How can a nanobody grip a helix that mixes acidic, basic and small nonpolar side chains, while also satisfying the polar groups of a nearby loop and strands? That is the problem posed by this site on blasticidin-S deaminase from Aspergillus terreus.

Target sequence: MPLSQEESTLIERATATINSIPISEDYSVASAALSSDGRIFTGVNVYHFTGGPCAELVVLGTAAAAAAGNLTCIVAIGNENRGILSPCGRCRQVLLDLHPGIKAVVKDSDGQPTAVGIRELLPSGYMNRA

Starting nanobody: EVQLVESGGGLVQPGGSLTLSCAASGSDSIIYLMAWYRQAPGKKRELVAGIYESGITEYMDSVKGRFTISRDNAKNSVYLQMNSLRAEDTAVYYCAATTNINKLGYNSLDYWGQGTLVTVSS

Structure prediction before any mutation:
């Protein structure tokens, strides 16, 4: 299934973001997300042994600060040509709770990029509501 | 499969201008990143400018404000407008591209042209 232009633009934005900074173990992943109003937000992870945010969480906070509302698509790109990275388990749960309609761009079984709904990425996730 | 052909190189006086062109042929896939590199004698090849399919651009610091990269996605062509040329801009300029959206790093571009010589002579 070919990517939409919006999805490929997110990949390019996150790639440009992570390529623009020095190679680092502390700031090693960039994320880009599209809001329903058409804005794109970017961010980079903060690694720390005490539990720093993944790049996706930084993007969510940035978008919230800009009053973006719903995010419709998100991707993360690793430095050093690692390409598309799937969200970690914590980020999947946060995305499910705060943006349940969001799709994440991940690699399929053939290594090709594809956008997948968050419920498919965390099908039996924790439910903190009755 | 993707073939890149540069044109537009030549001899120019300092302060002059040149436009480099690169046409890509043979691609069945979207070319997600196109870039210009240059290599002066005795120096390492270096990125000059890059442009993504979406239009996002990146430039090395020494050419910002003097060079402009652009692309025509319908023709699969990339252009480098070089203004205010200096002797230090003398180099062989290479067009490069990738169709691999999973690897959009400038260190790993898949396809390379033969190069076109730019000489800035005082």
């Amino acid at each position: 299934m070919p990517l939409s232009q919006e999805e490929s633009t997110l990949i390019e934005r996150a790639t440009a973001t992570i390529n623009s900074i020095p190679i680092s173990e502390d700031y090693s992943v960039a994320s880009a997300a599209l809001s329903s109003d058409g804005r794109i937000f970017t961010g980079v992870n903060v690694y720390h042994f005490t539990g720093g945010p993944c790049a996706e969480l930084v993007v969510l906070g940035t978008a919230a600060a800009a009053a973006a509302g719903n995010l419709t698509c998100i991707v993360a790109i690793g430095n050093e040509n690692r390409g598309i990275l799937s969200p970690c388990g914590r980020c999947r749960q946060v995305l499910l709770d705060l943006h349940p309609g969001i799709k994440a761009v991940v690699k399929d079984s053939d290594g090709q990029p594809t956008a997948v709904g968050i419920r498919e990425l965390l099908p039996s996730g924790y439910m903190n509501r009755a | 499969e993707v073939q890149l052909v540069e044109s537009g190189g030549g001899l120019v006086q300092p302060g002059g201008s040149l436009t480099l062109s690169c046409a890509a042929s043979g691609s069945d896939s979207i070319i997600y990143l196109m870039a210009w590199y240059r290599q002066a004698p005795g120096k390492k090849r270096e990125l000059v400018a890059g442009i993504y399919e979406s239009g996002i651009t990146e430039y090395m610091d020494s050419v910002k404000g003097r060079f402009t990269i652009s692309r025509d996605n319908a023709k699969n062509s990339v252009y480098l407008q070089m203004n205010s040329l200096r002797a230090e801009d003398t180099a062989v300029y290479y067009c490069a591209a990738t169709t691999n959206i999973n690897k959009l790093g400038y260190n790993s571009l898949d396809y390379w042209g033969q190069g076109t010589l730019v000489t800035v002579s005082s």

All structures and outcomes here are predicted by a model, not measured by experiment. Numbering is sequential along each chain rather than by an antibody scheme. Mutations are always in the binder, and each candidate is made from the template, the best design so far.

## Candidate 1

Suppose p.Glu53Lys + p.Asn102Pro + p.Gly105Val were present. Would the nanobody become a poorer binder?

Prediction: Yes, a far poorer one. In the template, Asn102 hydrogen-bonds to the backbone of target Gly111, and the Gly105 backbone to target Asn81. Proline and valine may distort CDR3, outweighing any relief of repulsion between Glu53 and target Glu12, but no reliable pose emerges to check this.

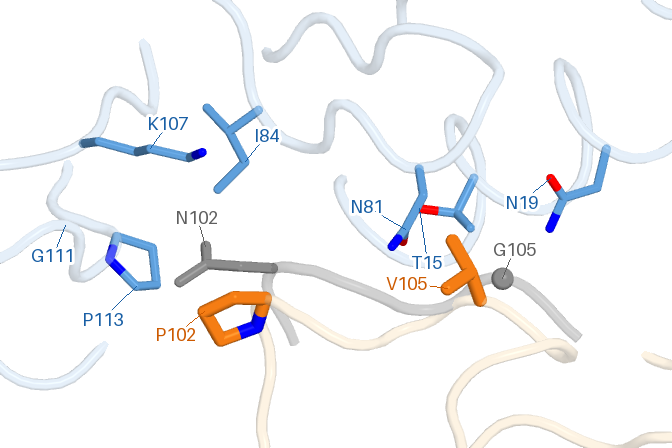
Close-up of p.Asn102Pro + p.Gly105Val, with old side chains gray, new ones orange and target residues, including Asn81 and Gly111, blue. Dashes in these pictures mark polar contacts in a single prediction; some don't hold up in repeat predictions, and the text doesn't count them.

## Candidate 2

Can you tell whether p.Lys103Ser + p.Gly105Asn + p.Tyr106Asn damages the interface?

Prediction: Yes, binding likely suffers greatly. Lys103 and Tyr106 only graze the target in the template, so suspicion falls on the Gly105 bond to target Asn81. The new pose is too uncertain to assign blame.

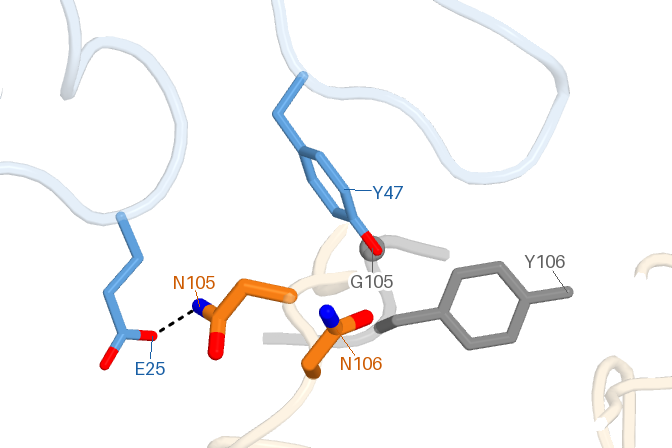
The template overlaid on the pose for p.Gly105Asn + p.Tyr106Asn, with target Glu25 and Tyr47.

## Candidate 3

p.Tyr52Asn + p.Ser54Arg + p.Ile101Tyr: keep or toss?

Prediction: Toss; modelled binding worsens sharply. The template's Tyr52 rests against target Glu12 and Ala16, Ser54 hydrogen-bonds to that glutamate, and Ile101 meets target Ile11 and Pro113. Resizing all three probably spoils the fit, and the candidate finds no dependable placement.

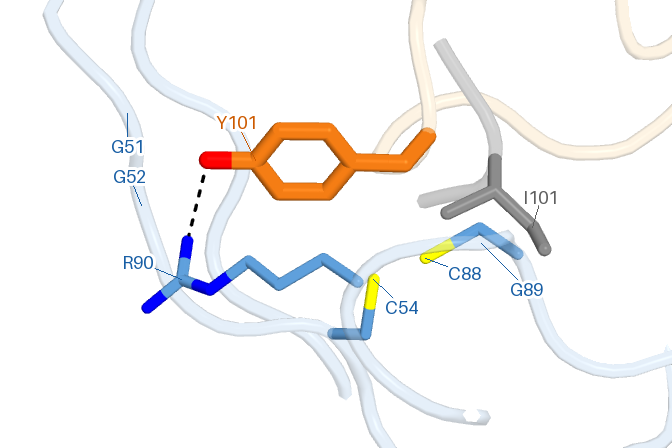
The template overlaid on the pose for p.Ile101Tyr, with target Cys54, Cys88 and Arg90.

## Candidate 4

Suppose the binder carried p.Tyr52Met + p.Ser54His + p.Ile56Val. Would it bind less well?

Prediction: Yes, far less well, with no trustworthy pose. CDR2 gives up an aromatic ring, the serine hydroxyl and part of Ile56, which lies against target Glu12 and Arg13. Together these plausibly loosen its hold on the helix.

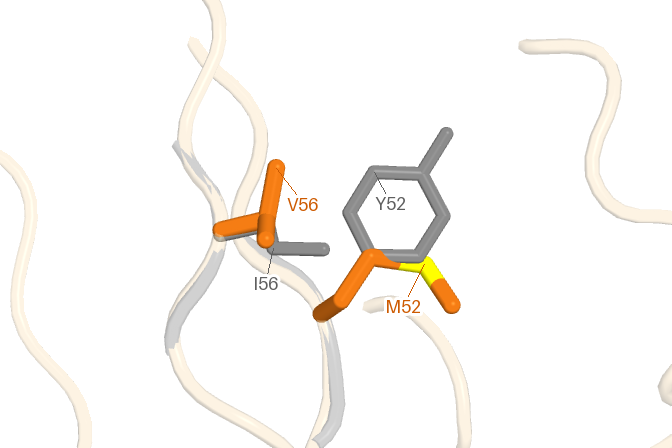
The template overlaid on the pose for p.Tyr52Met + p.Ile56Val, with no target residue near enough to draw.

## Candidate 5

Does p.Glu58Lys + p.Asn102Ala + p.Leu109Met harm the interface?

Prediction: No, binding likely holds. Lys58 trades contact with target Ala16 for a hydrogen bond to the target's Asn19 backbone. Ala102 meets target Pro113 instead of Lys107 and Gly111, while position 109 still lacks a steady contact. Gains and losses seem to cancel, and the template stays.

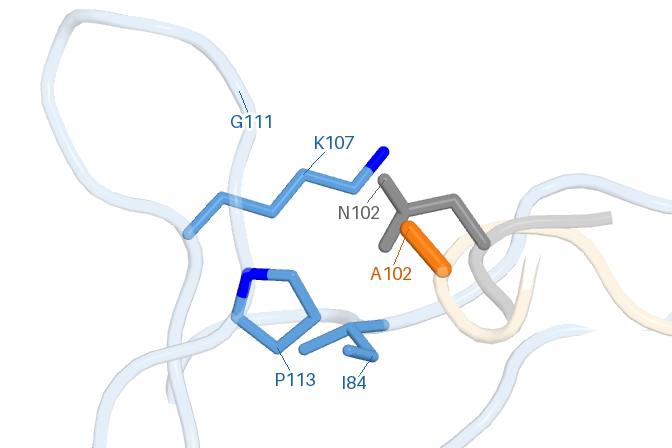
Close-up of p.Asn102Ala with target Lys107, Gly111 and Pro113.

## Candidate 6

p.Tyr32Asn + p.Asn102Ala + p.Gly105Lys: keep or toss?

Prediction: Toss; expected binding worsens, and the pose is unreliable. Ala102 is tolerated in candidate 5, so the likelier causes are losing Tyr32, which brushes target Ser8 and Glu12, or putting lysine where Gly105 bonds to target Asn81.

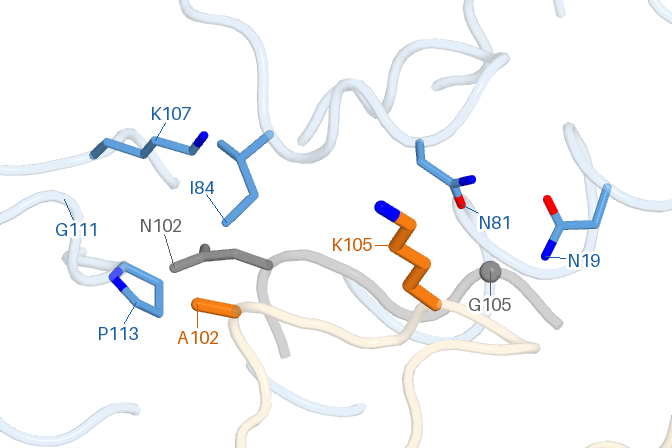
Close-up of p.Asn102Ala + p.Gly105Lys with target Asn19, Asn81 and Pro113.

## Candidate 7

Suppose p.Ile101Val + p.Gly105Gln were present. Would this be a poorer binder?

Prediction: Yes, a poorer one. Valine offers less surface to target Ile11 and Pro113, and glutamine may alter the backbone that bonds to target Asn81. Without a credible pose, the two effects cannot be separated.

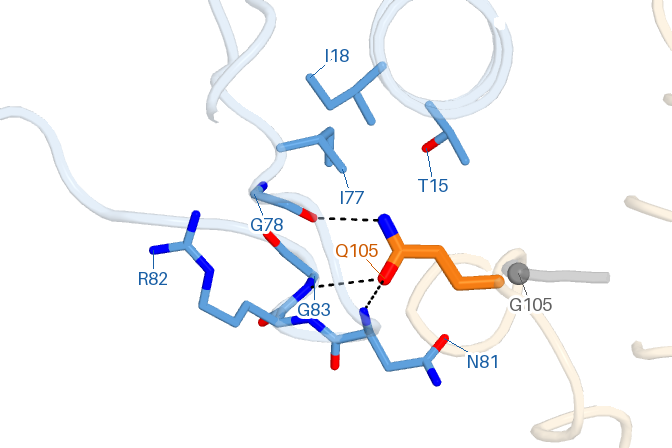
Close-up of p.Gly105Gln with target Thr15, Gly78 and Asn81.

## Candidate 8

Can you tell whether p.Glu53Pro + p.Ile56His damages the interface?

Prediction: Yes, binding likely suffers badly. Proline removes a negative charge near target Glu12 but constrains CDR2, and histidine may fit poorly where Ile56 meets target Glu12 and Arg13. The new contacts remain unresolved.

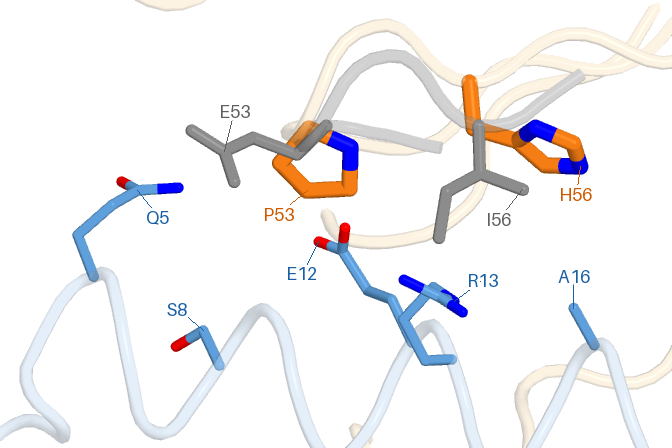
Close-up of p.Glu53Pro + p.Ile56His with target Glu12, Arg13 and Ala16.

## Candidate 9

p.Ile30Thr + p.Glu53His: keep or toss?

Prediction: Keep; computed binding improves, making this the template. His53 lightly touches target Glu12, where Glu53 presents a like charge. Position 30 has no lasting contact either way, so relief of repulsion is the likeliest explanation, though it is not isolated.

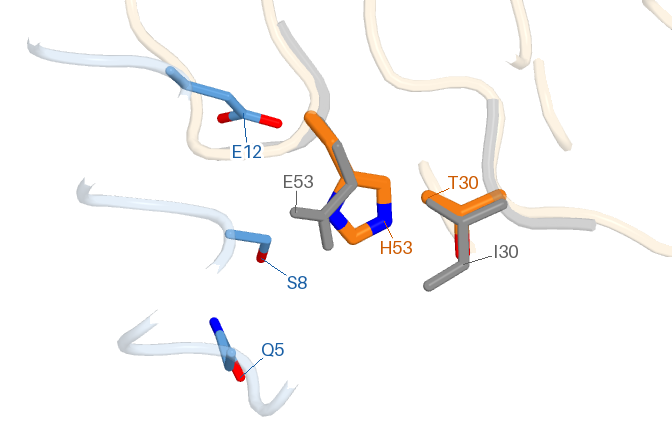
Close-up of p.Ile30Thr + p.Glu53His with target Gln5, Ser8 and Glu12.

## Candidate 10

Suppose p.Ile56Asp + p.Glu58Asn + p.Gly105Gln were added. Would the nanobody become a poorer binder?

Prediction: No, a better one, and all three carry forward. Asp56 forms a salt bridge with target Arg13, which isoleucine can only lean on. Asn58 turns a faint contact with target Ala16 into a hydrogen bond to its backbone. Gln105 exchanges the bond to target Asn81 for packing against Thr15 and Asn81 and bonds to the target's Gly78 and Gly83 backbones.

Binder Tyr52 also gains a bond to target Asn19, while Ser108 loses one to target Asn81. Better polar pairing probably explains the gain, and Val101 now looks more suspect in candidate 7.

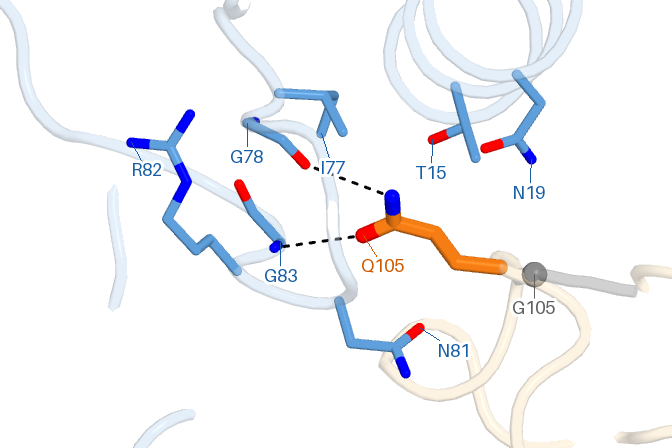
Close-up of p.Gly105Gln with target Thr15, Gly78, Asn81 and Gly83.

## Candidate 11

Does p.Tyr52Val + p.Ile101Leu + p.Asn102Tyr harm the interface?

Prediction: Yes, binding likely suffers severely, and no convincing pose remains. Valine cannot reproduce Tyr52's spread over target Glu12, Thr15 and Ala16, or its bond to Asn19. Reshaping Ile101 and enlarging Asn102 may also disturb the fit around target Pro113 and Gly111.

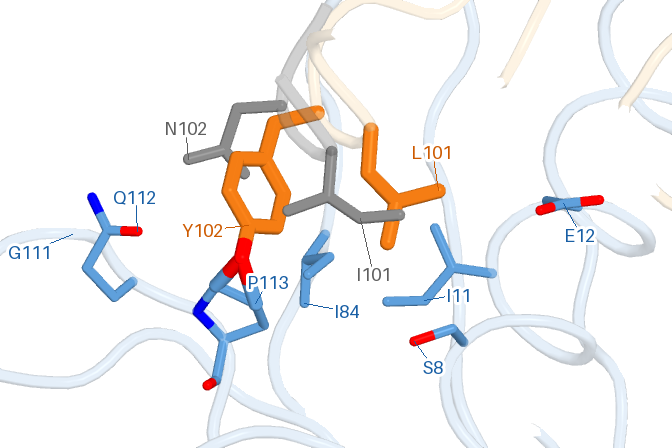
Close-up of p.Ile101Leu + p.Asn102Tyr with target Ile11, Gly111 and Pro113.

## Candidate 12

p.Asn102Ala + p.Lys103Asn + p.Asp110Glu: keep or toss?

Prediction: Keep; modelled binding improves slightly, and this becomes the template. Ala102 swaps the bond to target Gly111 for contact with Pro113, and Ile101 additionally reaches target Leu3 and Ser8. Positions 103 and 110 make no steady contact. The extra packing may just outweigh the losses, which include bonds from Ser54 to target Glu12 and from Gln105 to target Gly78.

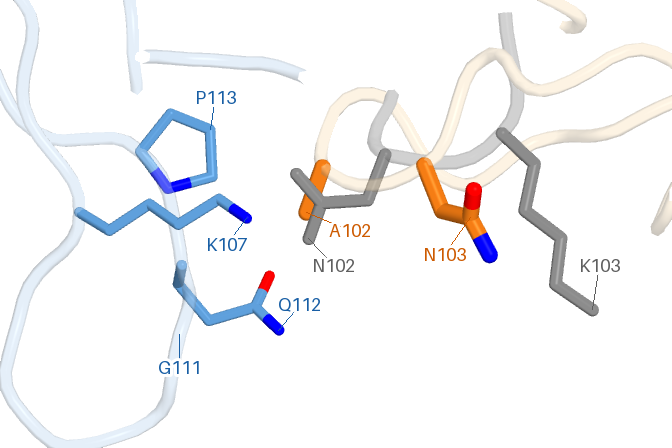
Close-up of p.Asn102Ala + p.Lys103Asn with target Lys107, Gly111 and Pro113.

## Candidate 13

Suppose p.Thr30Ile + p.His53Arg + p.Gln105Gly were present. Would this be a poorer binder?

Prediction: No, about as good as before, so the template stays. Arg53 retains the backbone bond to target Glu12 and adds a salt bridge there, plus a hydrogen bond to target Thr9. Gly105 loses glutamine's bond and most of its contact with target Asn81, perhaps cancelling that gain. Position 30 remains uninvolved.

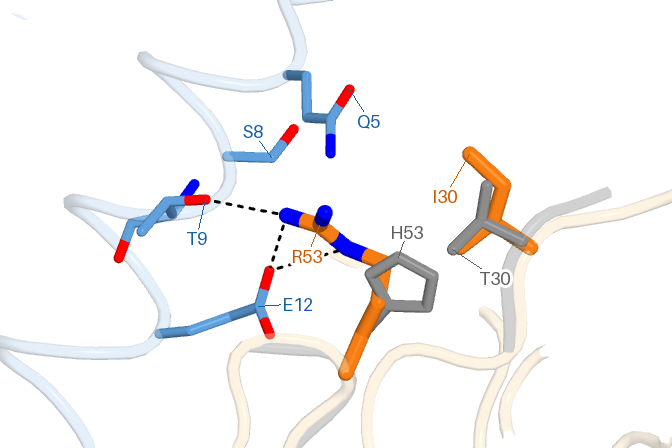
Close-up of p.Thr30Ile + p.His53Arg with target Thr9 and Glu12.

## Candidate 14

Can you tell whether p.Asp56Ile + p.Ala102Leu + p.Gln105Gly damages the interface?

Prediction: Yes, binding likely suffers. Ile56 still touches target Arg13 and Ala16 but lacks the salt bridge, and Gly105 only skims target Asn81. Bonds from Tyr52 to target Asn19 and from His53 to target Glu12 also vanish. Leu102 adds contact with target Lys107, apparently too little to compensate.

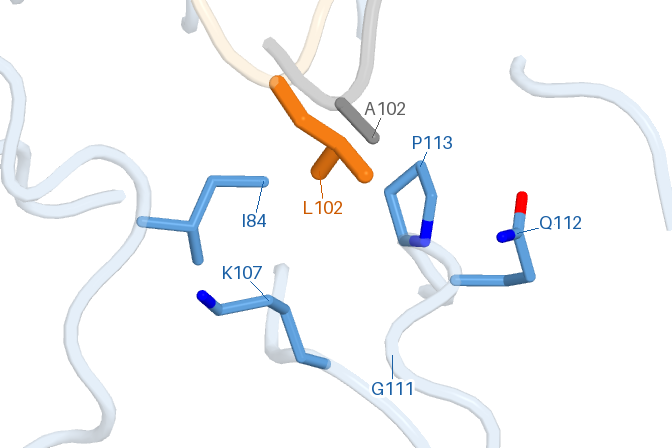
Close-up of p.Ala102Leu with target Lys107 and Pro113.

## What the target asks of a binder

Candidate 12 is the best design, carrying p.Ile30Thr + p.Glu53His + p.Ile56Asp + p.Glu58Asn + p.Asn102Ala + p.Lys103Asn + p.Gly105Gln + p.Asp110Glu. It is predicted to be far better than the start, with moderate confidence in its interface.

Final sequence: EVQLVESGGGLVQPGGSLTLSCAASGSDSTIYLMAWYRQAPGKKRELVAGIYHSGDTNYMDSVKGRFTISRDNAKNSVYLQMNSLRAEDTAVYYCAATTNIANLQYNSLEYWGQGTLVTVSS

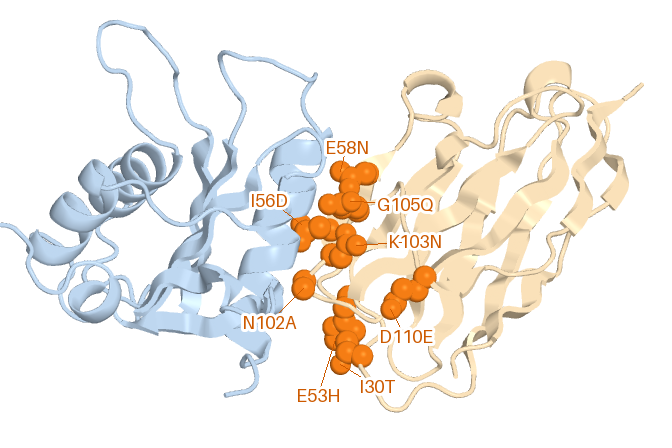
The whole final complex, with the target pale blue, the binder pale orange and side chains that differ from the start as orange spheres.

In CDR2, the predictions favor an aromatic Tyr52 across the helix, a small Ser54 and a non-acidic residue such as His53 beside target Glu12, an acidic Asp56 facing target Arg13, and an Asn58 amide bonding to target Ala16 and Ser20.

In CDR3, they favor Ile101 against the target's nonpolar Leu3, Ile11 and Pro113, with a compact Ala102 alongside and a polar Gln105 at target Asn81. Binder Leu104 and Tyr106 add packing against target Glu12 and Asn19, respectively.

They disfavor a negative charge at binder position 53, proline at 53 or 102, replacement of Tyr52, Ser54 or Ile101, and losing Asp56 and Gln105 together. Because every candidate combines mutations, each of these preferences is an inference.